The starting design was a 90-residue helical minibinder directed against a bacterial PaaI family thioesterase. Its third and fourth helices lay across an edge of the target's β-sheet and a neighbouring helix. All structures and binding effects reported here came from computation rather than experiment.

Target sequence: MPATNLNFDEYLVGFRKLIGLNLLELQEGSAMMELEIGAEHLNSQGSIHGGIMATMIDHAGGMAGCLCQETGRIRKAVTLSLTTSFLAPAAEGKIMATGRKRPGGRRIFVSTVEITDVTGKLLAVGEATYRYIKDQRSVDRIQESE

Starting design: SEERQRLAEEFKRRTAAIVAAALRGEDLSGLMSDAAEVLGVKLTPEQREELMALARKVVAHGVRRGRTRAQIEQVLEVSLYIHLAAIRNQ

On the binder's helix 4, Val75 and Val78 covered target leucines in the strand running from Asn22 to Leu26, while Ser79 and His83 hydrogen-bonded to that strand. The binder's His61, Arg65 and Arg67 converged on target Glu25, and its Glu50 and Lys57 formed salt bridges with target Lys17 and Glu34. Each trial made replacements in the binder and was compared with the parent, the best design up to that point.

Trial 1 tested H83R in helix 4, where the histidine hydrogen-bonded to target Asn22. The variant showed much poorer predicted binding. It could not be placed reliably on the target, possibly because a long cation is hard to accommodate near target Lys17.

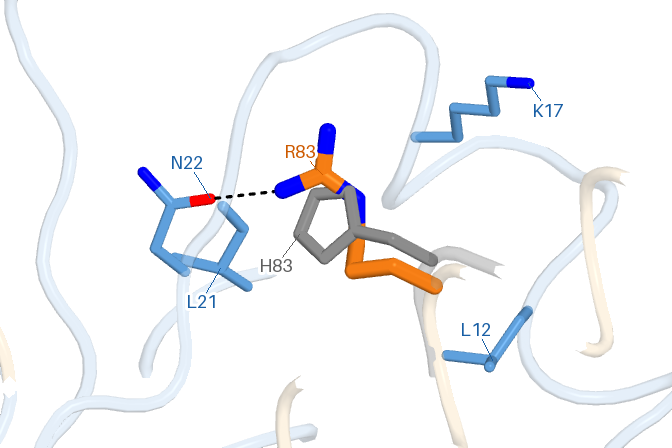
H83R near target Lys17 and Asn22, with the old side chain gray, the new one orange and target residues blue, as in all close-ups. The close-ups each come from a single predicted structure, whose polar contacts are dashed; the discussion ignores those that don't recur across predictions.

Trial 2 combined H83R, again replacing the partner of target Asn22, with Q90H at the C-terminus, which grazed target Lys17. The pair greatly weakened predicted binding. The pose was again uncertain, and H83R alone had been enough to cause such a loss.

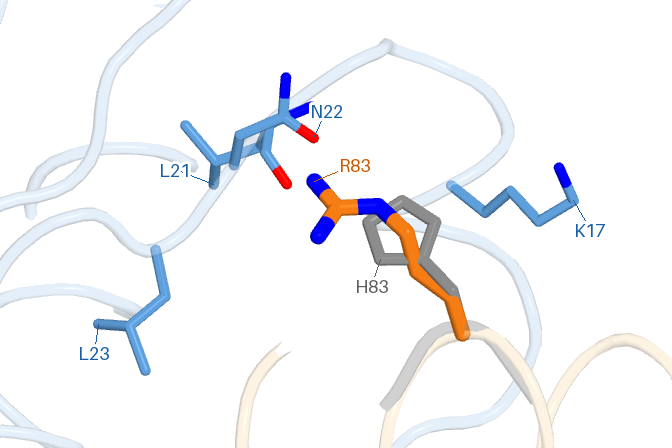
H83R overlaid on the parent's pose, near target Asn22 and Leu23.

Trial 3 introduced H61W and N89S. His61, in helix 3, packed against target Leu24 and Glu25 and hydrogen-bonded to the latter, whereas Asn89 had no steady contact. Carrying both, the binder was severely impaired in modelled binding. No dependable pose emerged. The larger indole may not fit against the strand, although it was not tested alone.

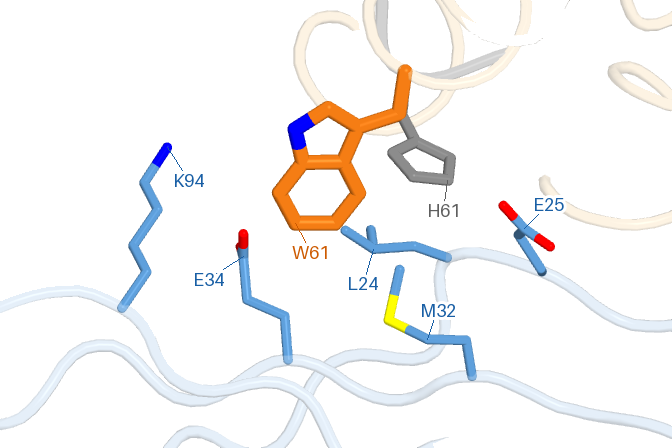
H61W overlaid on the parent's pose, near target Leu24, Glu25 and Met32.

In trial 4, S79A removed a helix 4 hydroxyl that hydrogen-bonded to the backbone of target Leu23. The variant showed poorer predicted binding. Ala79 only brushed Leu23, and binder Gln74 left target Leu67, although binder Tyr81 gained contact with target Thr4. The lost hydrogen bond probably contributed.

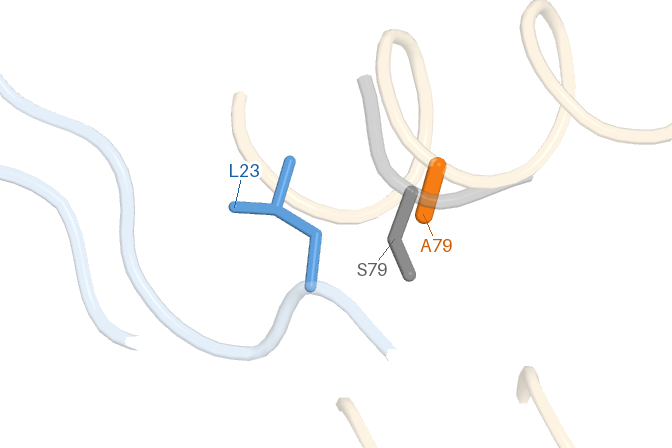
S79A beside target Leu23.

Trial 5 made L39I in helix 2 and A85L in helix 4, neither position being in steady contact. These had essentially no effect on computed binding. Ile39 stayed clear of the target and Leu85 merely skimmed target Val13, apparently burying little new surface.

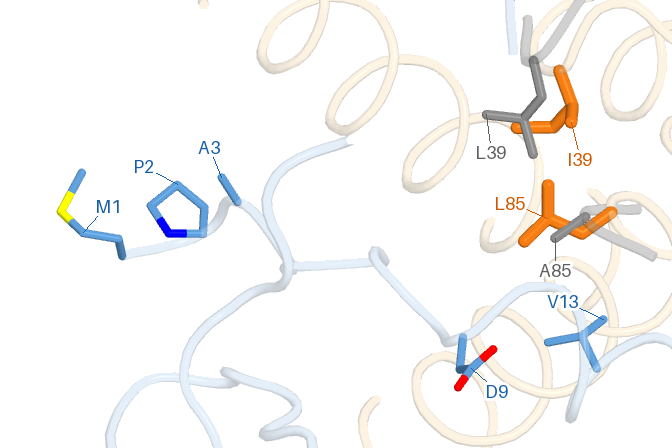
A85L and L39I, with target Asp9 and Val13.

Trial 6 paired A8R, at a helix 1 position with no steady contact, with H83R at the hydrogen bond to target Asn22. The binder was impaired in predicted binding. In a shifted pose, binder Arg8 and Arg4 packed against target Thr4 and Ala3, and Arg83 bonded to Asn22, but binder Glu50 lost its salt bridge to target Lys17. Arginine could therefore supply the hydrogen bond, though perhaps only at a cost elsewhere.

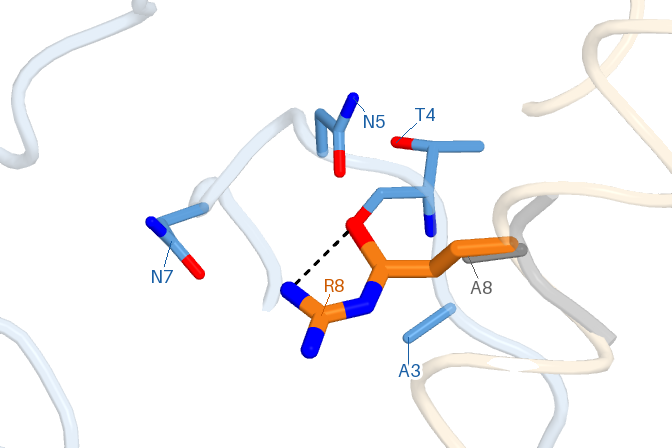
A8R near target Ala3 and Thr4, with the parent overlaid on the new pose.

Trial 7 tested R4W and K57R. Arg4 had no steady contact, while Lys57, in helix 3, lay on target Leu24 and paired with Glu34, close to the like charge of target Lys94. The variant showed poorer modelled binding. Its pose was uncertain, so the contacts could not explain the loss or assign it to either replacement.

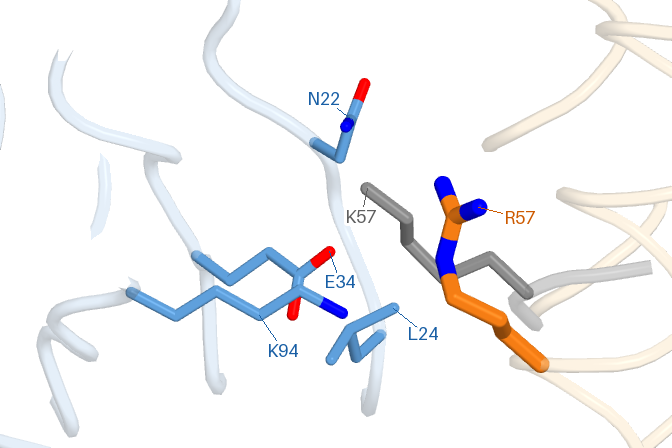
K57R among target Leu24, Glu34 and Lys94.

Trial 8 introduced R67K, in the loop that formed a salt bridge with target Glu25, and I82M, where helix 4 rested on target Arg16. Together they improved predicted binding, and the variant became the parent. Lys67 kept the salt bridge, packed against Glu25 and hydrogen-bonded to target Gln27. Met82 reached target Phe8 and Leu23 as well as Arg16. These gains apparently outweighed the loss of binder Ser79's hydrogen bond, but their separate shares were unknown.

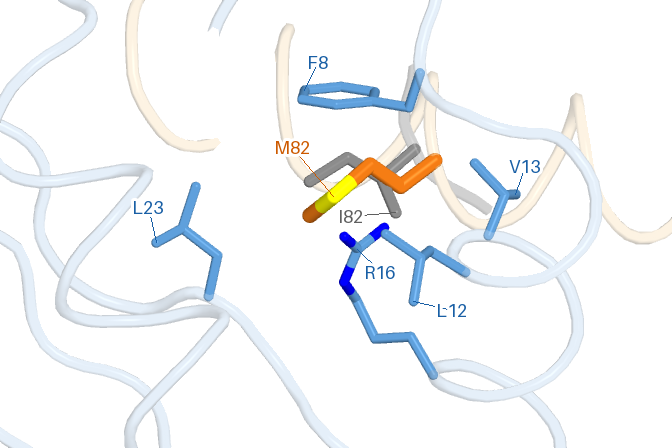
I82M among target Phe8, Arg16 and Leu23.

In trial 9, H61R replaced the histidine that bonded to target Glu25 and now packed against Leu24, Glu25 and Met32. The binder was severely impaired in computed binding. No reliable pose was found, despite a charge complementary to Glu25. Taken with the tryptophan variant, this suggested that the site depends on histidine's compact shape.

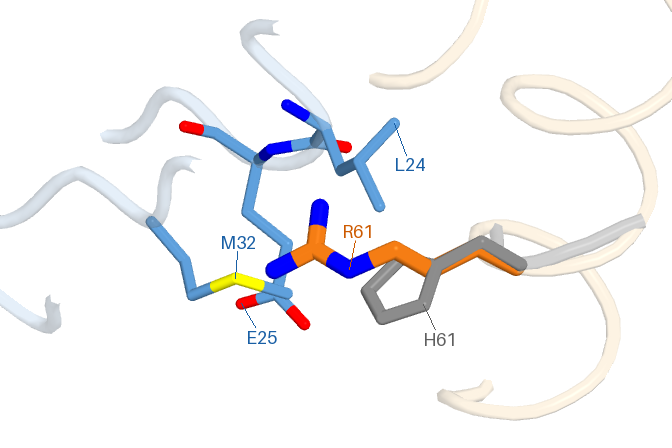
H61R overlaid on the parent's pose, near target Leu24, Glu25 and Met32.

Trial 10 made Q74I and V78F in helix 4, where the glutamine contacted target Leu67 and the valine target Leu23 and Leu26. The variant showed roughly unchanged predicted binding. The pose shifted, with Phe78 meeting target Leu23, Met63 and Ile74, while the new isoleucine only grazed Leu26 and Leu67. Binder His61 and Tyr81 lost contact with target Met32 and Leu6, respectively, which may have cancelled any gain.

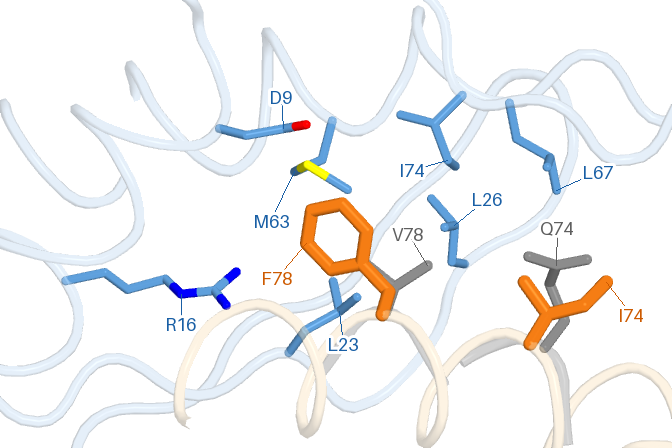
V78F and Q74I, with target Leu23, Leu26, Met63, Leu67 and Ile74.

Trial 11 reversed a helix 1 charge with R4E, at a position lacking steady contact. This had no appreciable effect on modelled binding. The pose moved, but Glu4 only brushed target Ala3 and Thr4, consistent with a peripheral role.

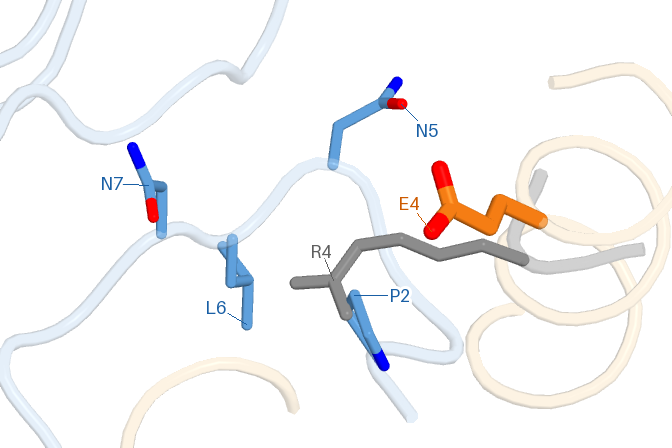
R4E near target Pro2, Asn5 and Leu6.

In trial 12, I87Q replaced a helix 4 residue that by then touched target Lys17 only lightly. The binder was impaired in predicted binding. Gln87 made the same marginal contact, so the contacts did not account for the decline.

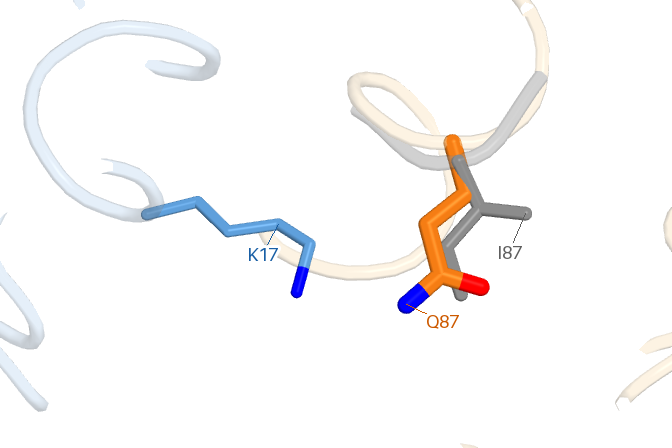
I87Q beside target Lys17.

Trial 13 tested Q74L, where the glutamine packed against target Leu67. The variant showed better predicted binding and became the parent. Leu74 retained that contact in a shifted pose, and a nonpolar side chain probably matched the target leucine better than an amide did. The earlier isoleucine had differed in branching and had been accompanied by V78F.

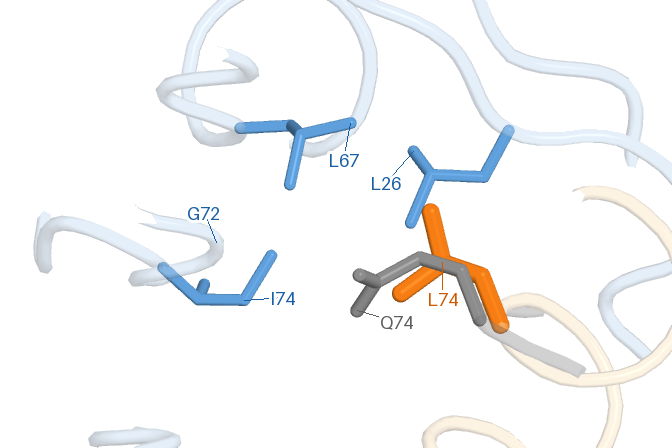
Q74L near target Leu26 and Leu67.

Trial 14 combined E77R and R88N in helix 4. Glu77 skimmed target Thr4 and Leu6, and Arg88 had no steady contact. The pair greatly weakened computed binding. No convincing pose remained, and the sparse original contacts offered no explanation.

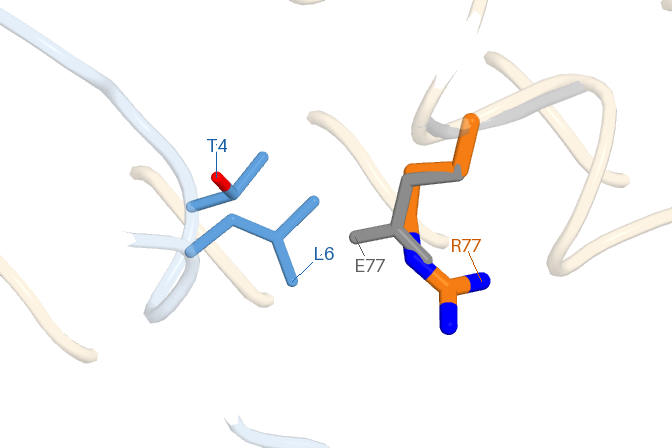
E77R overlaid on the parent's pose, near target Thr4 and Leu6.

Trial 15 introduced S79N and M82V. At this stage Ser79 just reached target Leu23, and Met82 packed against target Arg16. Carrying both, the binder was improved in predicted binding, and it became the parent. Asn79 packed against Leu23 and restored the hydrogen bond to its backbone, while Val82 settled on target Val13. The longer amide may reach the strand more readily than serine, although neither replacement was isolated.

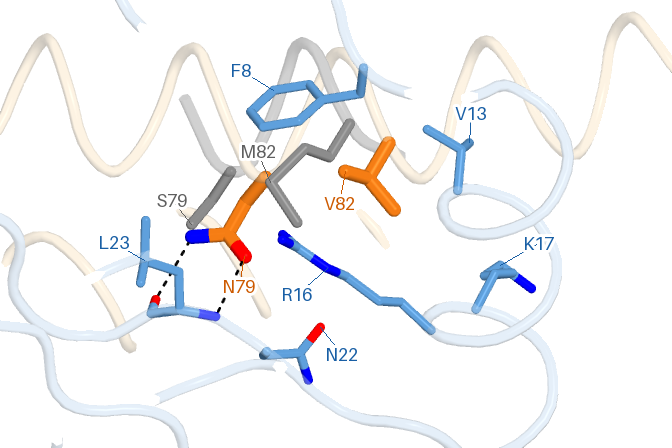
M82V and S79N, with target Val13, Arg16 and Leu23.

Trial 16 made V78A and N79L, altering the valine that packed against target Phe8 and Leu23 and the asparagine bonded to the Leu23 backbone. The variant showed much poorer modelled binding. It had no reliable pose. Alanine would cover less of the hydrophobic patch and leucine's side chain cannot hydrogen-bond, so either could have been responsible.

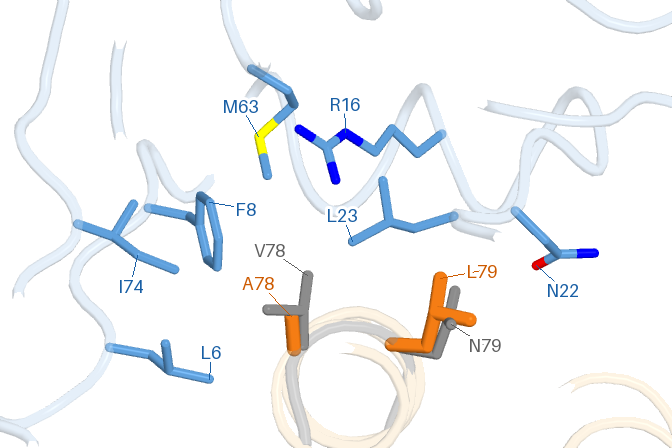
V78A and N79L overlaid on the parent's pose, near target Phe8 and Leu23.

In trial 17, V75R replaced the helix 4 valine that packed along target Leu23, Leu24, Glu25 and Leu26. This greatly weakened predicted binding. The variant could not be positioned with confidence, probably because a long, charged side chain did not fit this central, largely nonpolar contact.

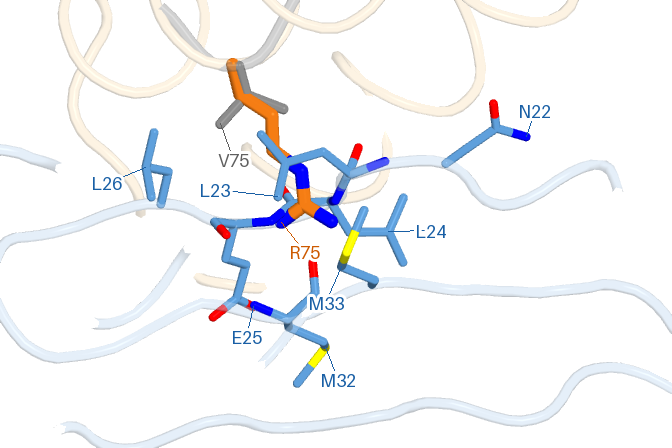
V75R overlaid on the parent's pose, near target Leu23, Leu24, Glu25 and Leu26.

Trial 18 tested R65Y, at a helix 3 salt bridge to target Glu25, with V82W, at the contact with target Val13. The binder was about unchanged in computed binding, and the parent was retained. Tyr65 only grazed Glu25, whereas Trp82 packed against target Arg16, Met33 and Met63. The added packing may have offset the lost salt bridge.

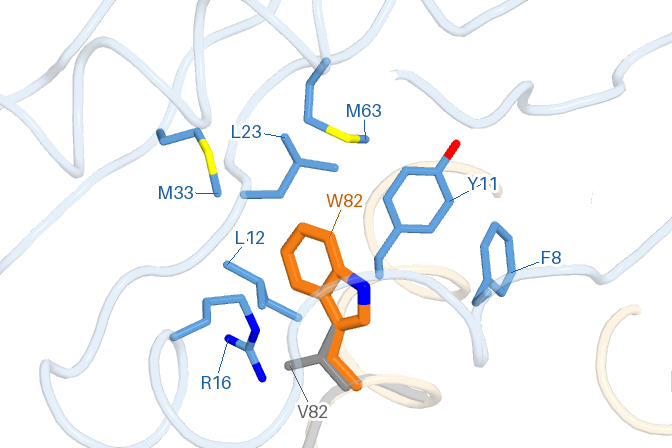
V82W among target Arg16, Met33 and Met63.

The best design was the variant from trial 15, which differed from the start by R67K, Q74L, S79N and I82V. Its predicted binding was far better than that of the starting design, and its interface was modelled with confidence.

Final design: SEERQRLAEEFKRRTAAIVAAALRGEDLSGLMSDAAEVLGVKLTPEQREELMALARKVVAHGVRRGKTRAQIELVLEVNLYVHLAAIRNQ

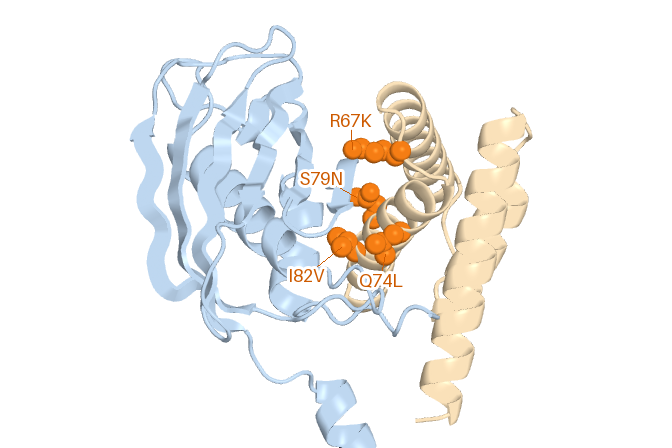
The final complex, with the target pale blue, the binder pale orange and side chains that differ from the start shown as orange spheres.

Overall, the predictions favored a binder that covered the target's hydrophobic patch at Phe8, Leu23, Leu26 and Leu67 while hydrogen-bonding to the adjoining strand. This called for leucine at binder position 74, a compact nonpolar residue such as valine at 75, and a hydrophobic residue larger than alanine at 78. Position 82 accepted nonpolar side chains from valine to tryptophan, though always alongside another replacement. The favored polar contacts were binder Asn79 to the backbone of target Leu23, His83 to target Asn22 and His61 to target Glu25, with Lys67 and Arg65 also pairing with Glu25 and Lys57 with target Glu34.

The predictions disfavored arginine at binder positions 61, 75 and 83, alanine at 79 and glutamine at 87. Variants containing Trp61, Arg57, Arg77 or Leu79 also fared worse, but each carried a second change. Light new contacts at the periphery, including those with the target's N-terminus, brought no predicted gain.